A nanobody binding this site on antibiotic biosynthesis monooxygenase from Pseudomonadota faces a mixed surface of helix, loop and strand. Acidic side chains and exposed backbone lie beside nonpolar patches, so the binder must bury greasy surface while compensating polar groups for the water they lose.

Target sequence: MIHVIAIITAKPGKRAEILKNFKDNVPAVHAEKGCIEYGATVDVEGGPFAKFGPDTFVVVEKWETMEDLKAHGASEHMKAYGAKNKDLVANRAVHVLSPA

Starting nanobody: AVQLQASGGGFVQPGGSLRLSCAASGPTLSMYNIGWFRQAPGKEREFVSYITSGGSTTYYADSVKGRFTISRDNSKNTVYLQMNSLRAEDTATYYCAKGSSFYSPDADEGYAYWGQGTQVTVSS

Computed backbone of the complex, before any changes:
């Protein structure tokens, strides 16, 4: 099992547009071989917790194998998704993790 | 394409019981959250039950609470739907699918790997 934390920072005011493009792409990702979990998250409202901020969202993923994750990254729907977001994203930090 | 296979359907009298099974070819089912849905002719597909990958959390539609029990046996790579006290309105094709923790259990857009269903017919 492979875990992924992808921290995506949008250009100011562009997070909602990226999230719409993300949601539109979710059915294709869910149908991929080895996709266990794939979803976008944002800061909870309120509380004493550290915040990523209003321009950031975090994609939380689980894949059966590294081969499945690599196929995901090379897929046509991920290329199309990336192209839609090309001028909307300010920064990406992608962490690929094994269980401890 | 990856699909989950539902089986164990059949004909049963009102008040009877059936146990449905959900299995996958290939990947280990134990990693998936699993939902059961049903569809009668001329009706929309409706949520029946849901179990998390660890098996610790289950959900049921109000129409089946107390009569149906979802469970999993990860050593057999199988999810079960035990259906007791069956009624005519339970007649439908039953499907299992892979869910996601990012959607409500009854939100069918959170499901993938839809396969062919298994027919359950409750009739005198």
């Amino acid at each position: 099992m492979i875990h992924v934390i992808a921290i995506i920072t949008a250009k100011p005011g562009k997070r909602a547009e990226i999230l719409k493009n993300f949601k539109d792409n979710v059915p294709a990702v869910h149908a991929e071989k080895g996709c266990i979990e794939y979803g976008a998250t944002v800061d909870v409202e309120g509380g004493p917790f550290a915040k990523f901020g209003p321009d950031t969202f975090v994609v939380v993923e689980k894949w059966e194998t590294m081969e499945d994750l690599k196929a995901h990254g090379a897929s046509e729907h991920m290329k199309a998704y990336g192209a839609k977001n090309k001028d909307l994203v300010a920064n990406r930090a992608v962490h690929v993790l094994s269980p401890a | 394409a990856v699909q989950l296979q539902a089986s164990g359907g059949g004909f049963v009298q009102p008040g009877g019981s059936l146990r449905l099974s959900c299995a996958a070819s290939g990947p280990t089912l134990s990693m998936y959250n699993i939902g059961w849905f049903r569809q009668a002719p001329g009706k929309e597909r409706e949520f029946v039950s849901y179990i998390t990958s660890g098996g610790s959390t289950t959900y049921y539609a109000d129409s089946v609470k107390g009569r149906f029990t979802i469970s999993r046996d990860n050593s057999k790579n199988t999810v079960y739907l035990q259906m007791n006290s069956l009624r005519a309105e339970d007649t439908a094709t039953y499907y299992c699918a892979k869910g996601s923790s990012f959607y409500s259990p009854d939100a069918d857009e959170g499901y993938a790997y839809w396969g062919q269903g298994t027919q359950v017919t409750v009739s005198s």

Every structure and binding effect described here comes from computation, not measurement. Numbering runs sequentially along each chain, without an antibody scheme. Mutations are always in the binder, and each mutant is compared with the reference, the best design so far.

We begin with Y32V+S101K. In CDR1, Tyr32 touches target Ile36 and hydrogen-bonds to Glu64; in CDR3, Ser101 bonds to target Glu37 through both backbone and side chain. The mutant ranks far lower, with no reliable binding geometry. Losing both hydroxyls may weaken the hold on the two glutamates.

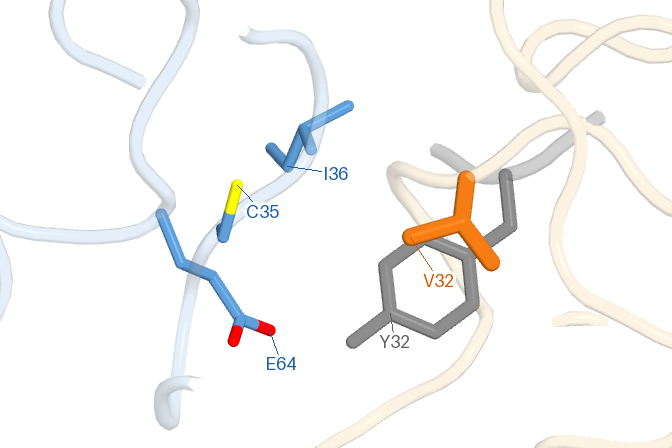
Y32V beside target Cys35, Ile36 and Glu64, with the old side chain gray, the new one orange and target residues blue. The close-ups each come from a single predicted structure, whose polar contacts are dashed; the description keeps to bonds found in a majority of the models.

Y103D+Y113N replaces Tyr103, which rests on target His30, and Tyr113, which touches target Ala31 and bonds to the Glu32 backbone. Binding is predicted to be much weaker. The complex cannot be placed confidently, but these small polar residues probably cover the helix poorly.

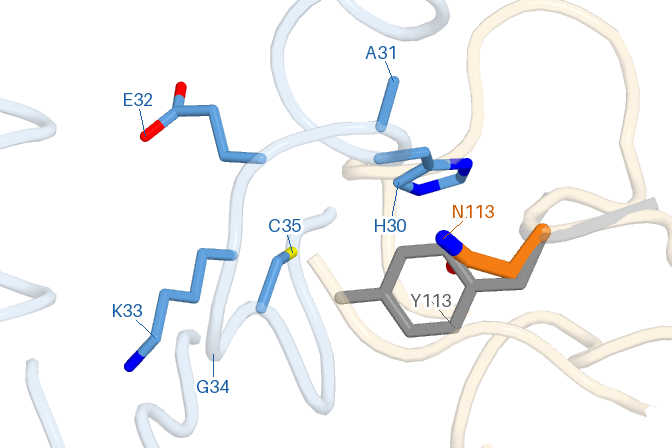
Y113N, overlaid on the reference pose, with target residues His30 through Cys35.

In S100N+F102K, Ser100 starts out bonded to target Glu37, while Phe102 lies across target strand residues Glu37, Tyr38, Gly39, Thr41 and Val60. The pair is expected to hurt badly, and no convincing pose emerges. Burying a charge in place of a flat ring is a plausible cost.

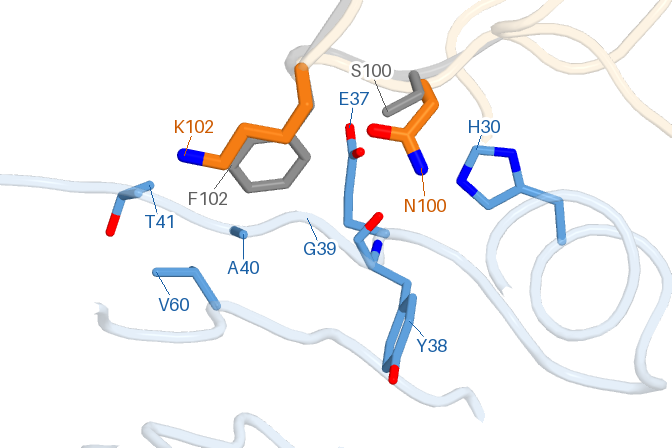
S100N+F102K on the reference pose, with target His30, Glu37 through Thr41, and Val60.

N33Y+K98F changes two hydrogen-bonding residues: Asn33 reaches target Glu37, and Lys98 the target Cys35 backbone. This mutant ranks far below the reference. Its placement is uncertain, though bulky rings may simply not fit these polar contacts.

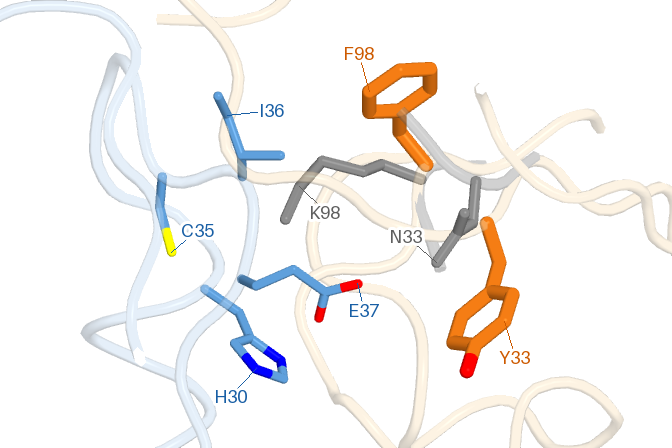
N33Y+K98F on the reference pose, near target His30, Cys35, Ile36 and Glu37.

M31L+S100F alters Met31, which contacts target Met1, Ile36 and Glu64, and Ser100, partner to target Glu37. The mutant is predicted to bind far more tightly and becomes the reference. Leu31 keeps Ile36 and Glu64, while Phe100 spreads over target His30, Cys35, Ile36 and Glu37. Binder Tyr32 loses its packing on Ile36, and Phe102 on Glu37. The newly covered surface may outweigh these losses and the serine's hydrogen bond, although neither mutation is tested alone.

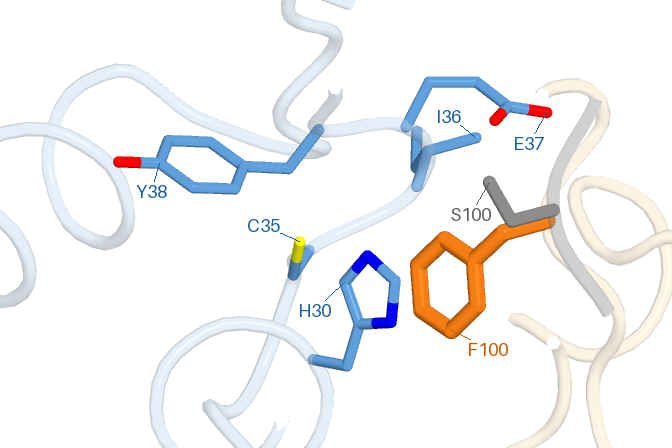
S100F with target His30 and Cys35 through Tyr38.

Next, S101G+A112V changes Ser101, doubly bonded to target Glu37, and Ala112, which sits against target His30. Predicted binding falls sharply, leaving no dependable pose. Glycine removes a hydroxyl and may loosen the loop, while valine may crowd the helix.

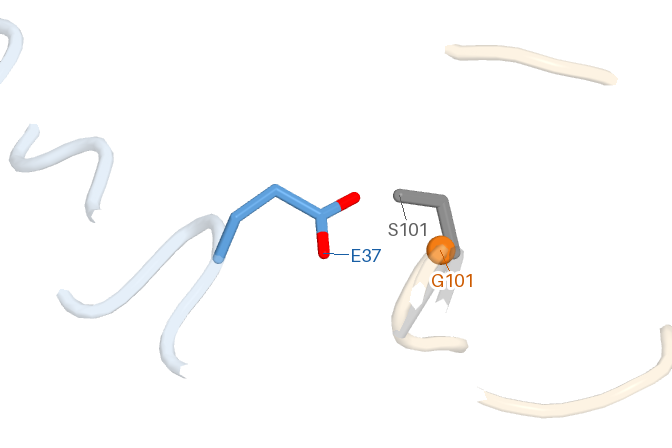
S101G beside target Glu37.

L31F+Y113W enlarges Leu31, lying on target Ile36 and Glu64, and Tyr113, which meets target Ala31 and the Glu32 backbone. It ranks higher and is carried forward. Phe31 adds target Met1, and Trp113 both touches Ala31 and bonds to its backbone. Elsewhere in the binder, the Thr28 backbone bonds to target Glu64, Tyr32 regains target Ile36, and Lys98 reaches the target His30 backbone. The gain may be spread over these small adjustments.

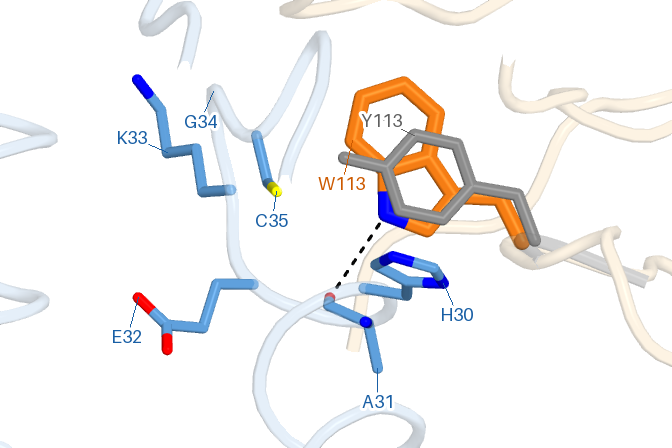
Y113W alongside target His30 through Cys35.

Consider Y32R+F102Y. Tyr32 engages target Ile36 and Glu64, and Phe102 covers target Tyr38, Gly39 and Thr41. These mutations are expected to hurt greatly. Arg32 forms a salt bridge with Glu64 and bonds to the target Lys33 backbone, but binder Thr28 and Phe31 lose their hold on Glu64. Tyr102 touches target Gly39 and Val60. A new salt bridge apparently need not repay the contacts lost around it.

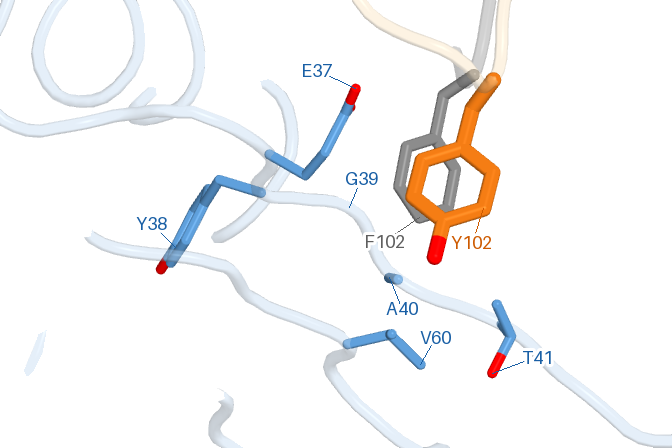
F102Y with target Glu37 through Thr41, and Val60.

P27R+Y32W replaces Pro27, which grazes target Glu64, and again Tyr32, on target Ile36 and Glu64. The result ranks far lower. Arg27 pairs with Glu64 but lies against the like-charged target Lys33; Trp32 hardly reaches Glu64, and binder Thr28 loses its bonds there. Charge repulsion and a disrupted hydrogen-bond network could both contribute.

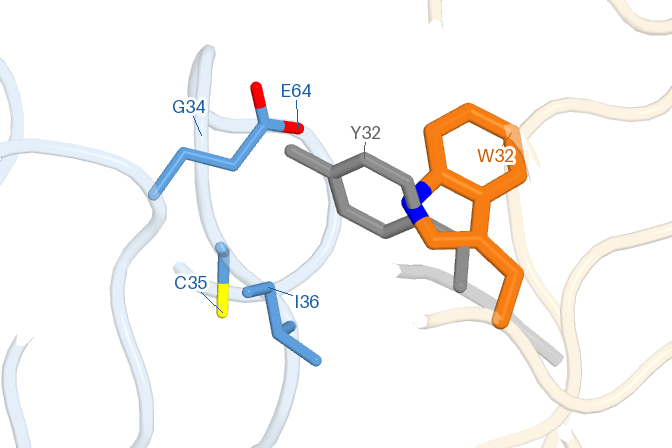
Y32W near target Gly34, Cys35, Ile36 and Glu64.

F31A+F100G removes two rings, Phe31 from target Met1, Ile36 and Glu64, and Phe100 from target His30 and Cys35 through Glu37. Much weaker binding is predicted, without a trustworthy pose. Lost packing and a more flexible CDR3 are likely reasons.

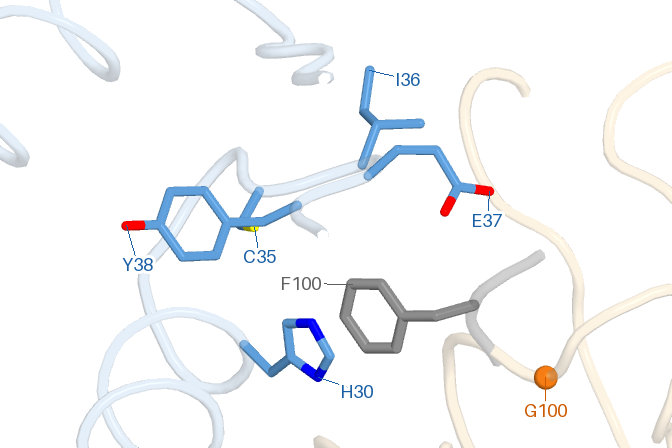
F100G on the reference pose, with target His30 and Cys35 through Tyr38.

F31L+D108L changes Phe31, on target Met1, Ile36 and Glu64, together with Asp108, which has no lasting target contact. The combination is expected to help and becomes the reference. Leu31 gives up Met1, binder Tyr32 gains packing on Glu64, and Leu108 also makes no consistent contact. The contacts do not readily explain the gain; removing a negative charge that approaches an acidic site is one possibility.

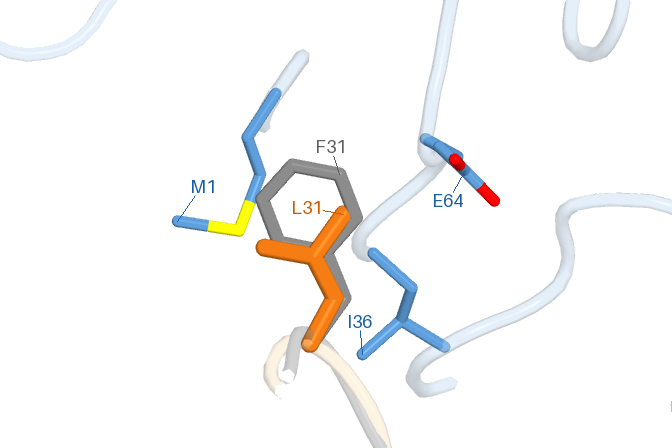
F31L with target Met1, Ile36 and Glu64.

In T28Y+K98R, Thr28 initially bonds to target Glu64, and Lys98 to the target backbone at His30 and Cys35. The mutant is predicted to bind far more weakly. Tyr28 only brushes Glu64, Arg98 bonds to the backbone of target Cys35 and Ile36, and binder Asn33 loses target Glu37. Preserving a charge, it seems, does not guarantee the same geometry.

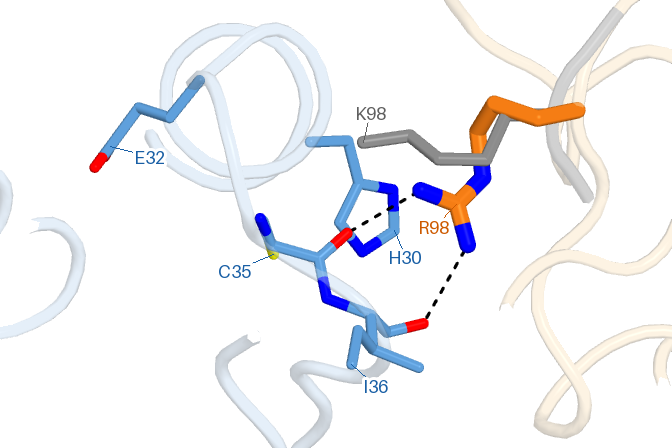
K98R among target His30, Glu32, Cys35 and Ile36.

Y32A+F100N replaces Tyr32, now on target Gly34, Ile36 and Glu64, and Phe100, on target His30 and Cys35 through Glu37. It ranks much lower. Ala32 scarcely meets Ile36, while Asn100 touches and hydrogen-bonds to His30. Losing the tyrosine's combined packing and hydrogen bond is a likely cost.

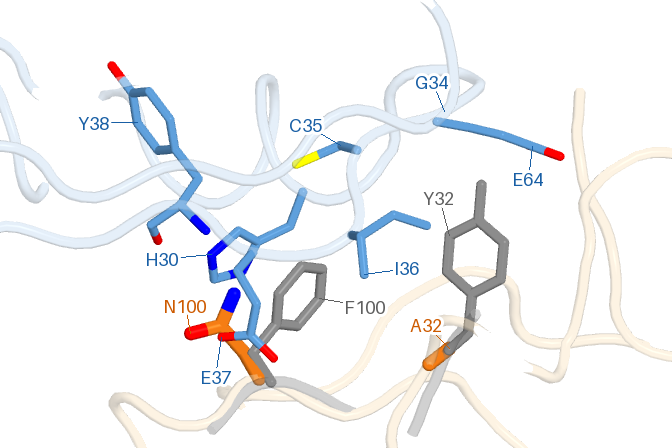
Y32A+F100N with target His30, Gly34 through Tyr38, and Glu64.

K98Y+S101R exchanges Lys98, bonded to the target His30 and Cys35 backbone, and Ser101, bonded to target Glu37. This is expected to hurt severely, and the binder finds no well-defined position. Although arginine complements glutamate in charge, it may be too long here, and tyrosine cannot mimic lysine's ammonium group.

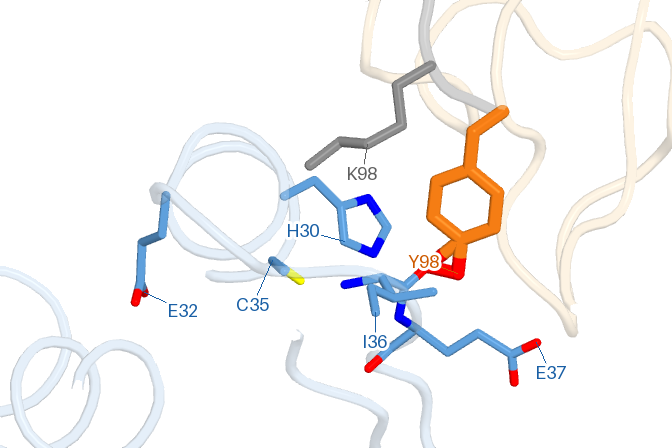
K98Y near target His30, Glu32 and Cys35 through Glu37.

F100N+Y103N replaces two rings touching target His30, with Phe100 also covering target Cys35 through Glu37. The mutant ranks about level, and the reference stays. Asn100 still contacts His30, Asn103 barely does, and binder Phe102 loses target Thr41. The thinner contacts do not explain this tolerance, but it suggests that Y32A was the main liability in Y32A+F100N.

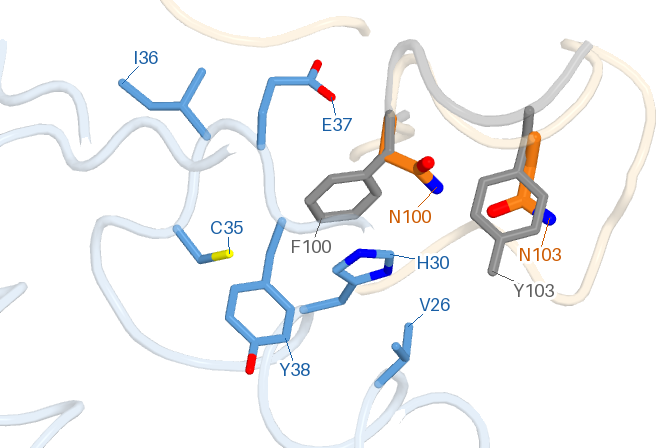
F100N+Y103N with target Val26, His30 and Cys35 through Tyr38.

F100W+Y103W enlarges the same two rings on target His30. Binding is predicted to be far weaker. Trp100 shifts to target Val26, His30, Tyr38 and Gly39, and Trp103 has no stable contact. The two indoles are probably too bulky to sit where the smaller rings did.

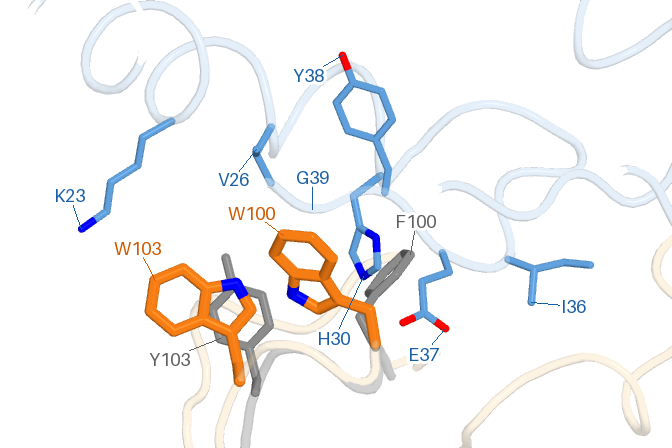
F100W+Y103W with target Lys23, Val26, His30 and Ile36 through Gly39.

Y32M+K98H changes Tyr32, on target Gly34, Ile36 and Glu64, and Lys98, on the target His30 and Cys35 backbone. It ranks far lower. Met32 makes no persistent contact, and His98 instead touches Ile36 and bonds to its backbone. Methionine lacks the hydroxyl and histidine the reach, which may explain why the original bonds disappear.

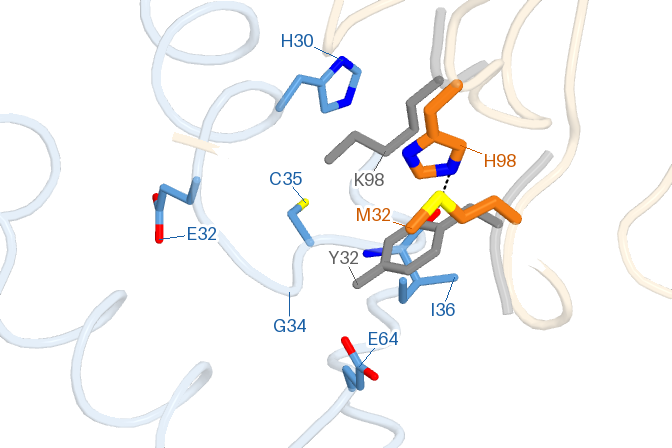
Y32M+K98H with target His30, Glu32, Gly34 through Ile36, and Glu64.

The best design overall is therefore the reference established by F31L+D108L. It differs from the start by M31L+S100F+D108L+Y113W, has a confidently modelled interface, and is predicted to bind far more tightly.

Final sequence: AVQLQASGGGFVQPGGSLRLSCAASGPTLSLYNIGWFRQAPGKEREFVSYITSGGSTTYYADSVKGRFTISRDNSKNTVYLQMNSLRAEDTATYYCAKGFSFYSPDALEGYAWWGQGTQVTVSS

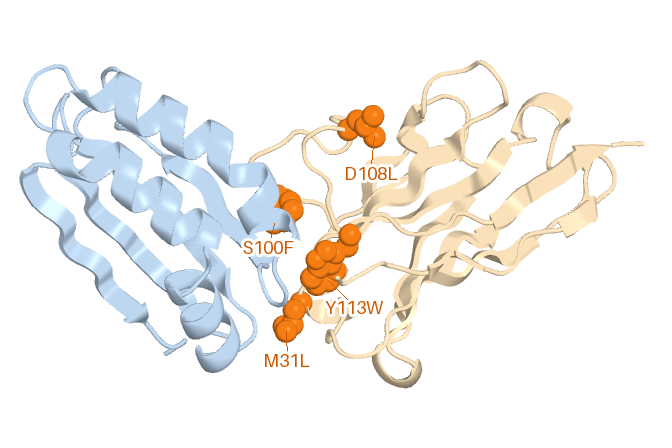
The final complex, with the target pale blue, the binder pale orange and side chains that differ from the start as orange spheres.

For this target, the predictions favor well-placed hydrogen bonds surrounded by packing. Binder Thr28 and Tyr32 serve target Glu64, binder Asn33 and Ser101 serve target Glu37, and binder Lys98 reaches the backbone of target His30 and Cys35. Around them, the favored binder has a nonpolar side chain at 31 against target Ile36, phenylalanine at 100 between helix and strand, phenylalanine at 102 over the strand, and a small Ala112 and aromatic Trp113 on the helix. Positions 100 and 103 have some latitude, accepting asparagine together.

Because the mutations come in pairs, individual preferences remain inferences. Still, every mutant that replaces binder Tyr32, Lys98, Ser101 or Phe102 ranks far lower. The predictions also disfavor paired tryptophans at 100 and 103, and trading the glutamates' neutral hydrogen-bond partners for long, positively charged side chains.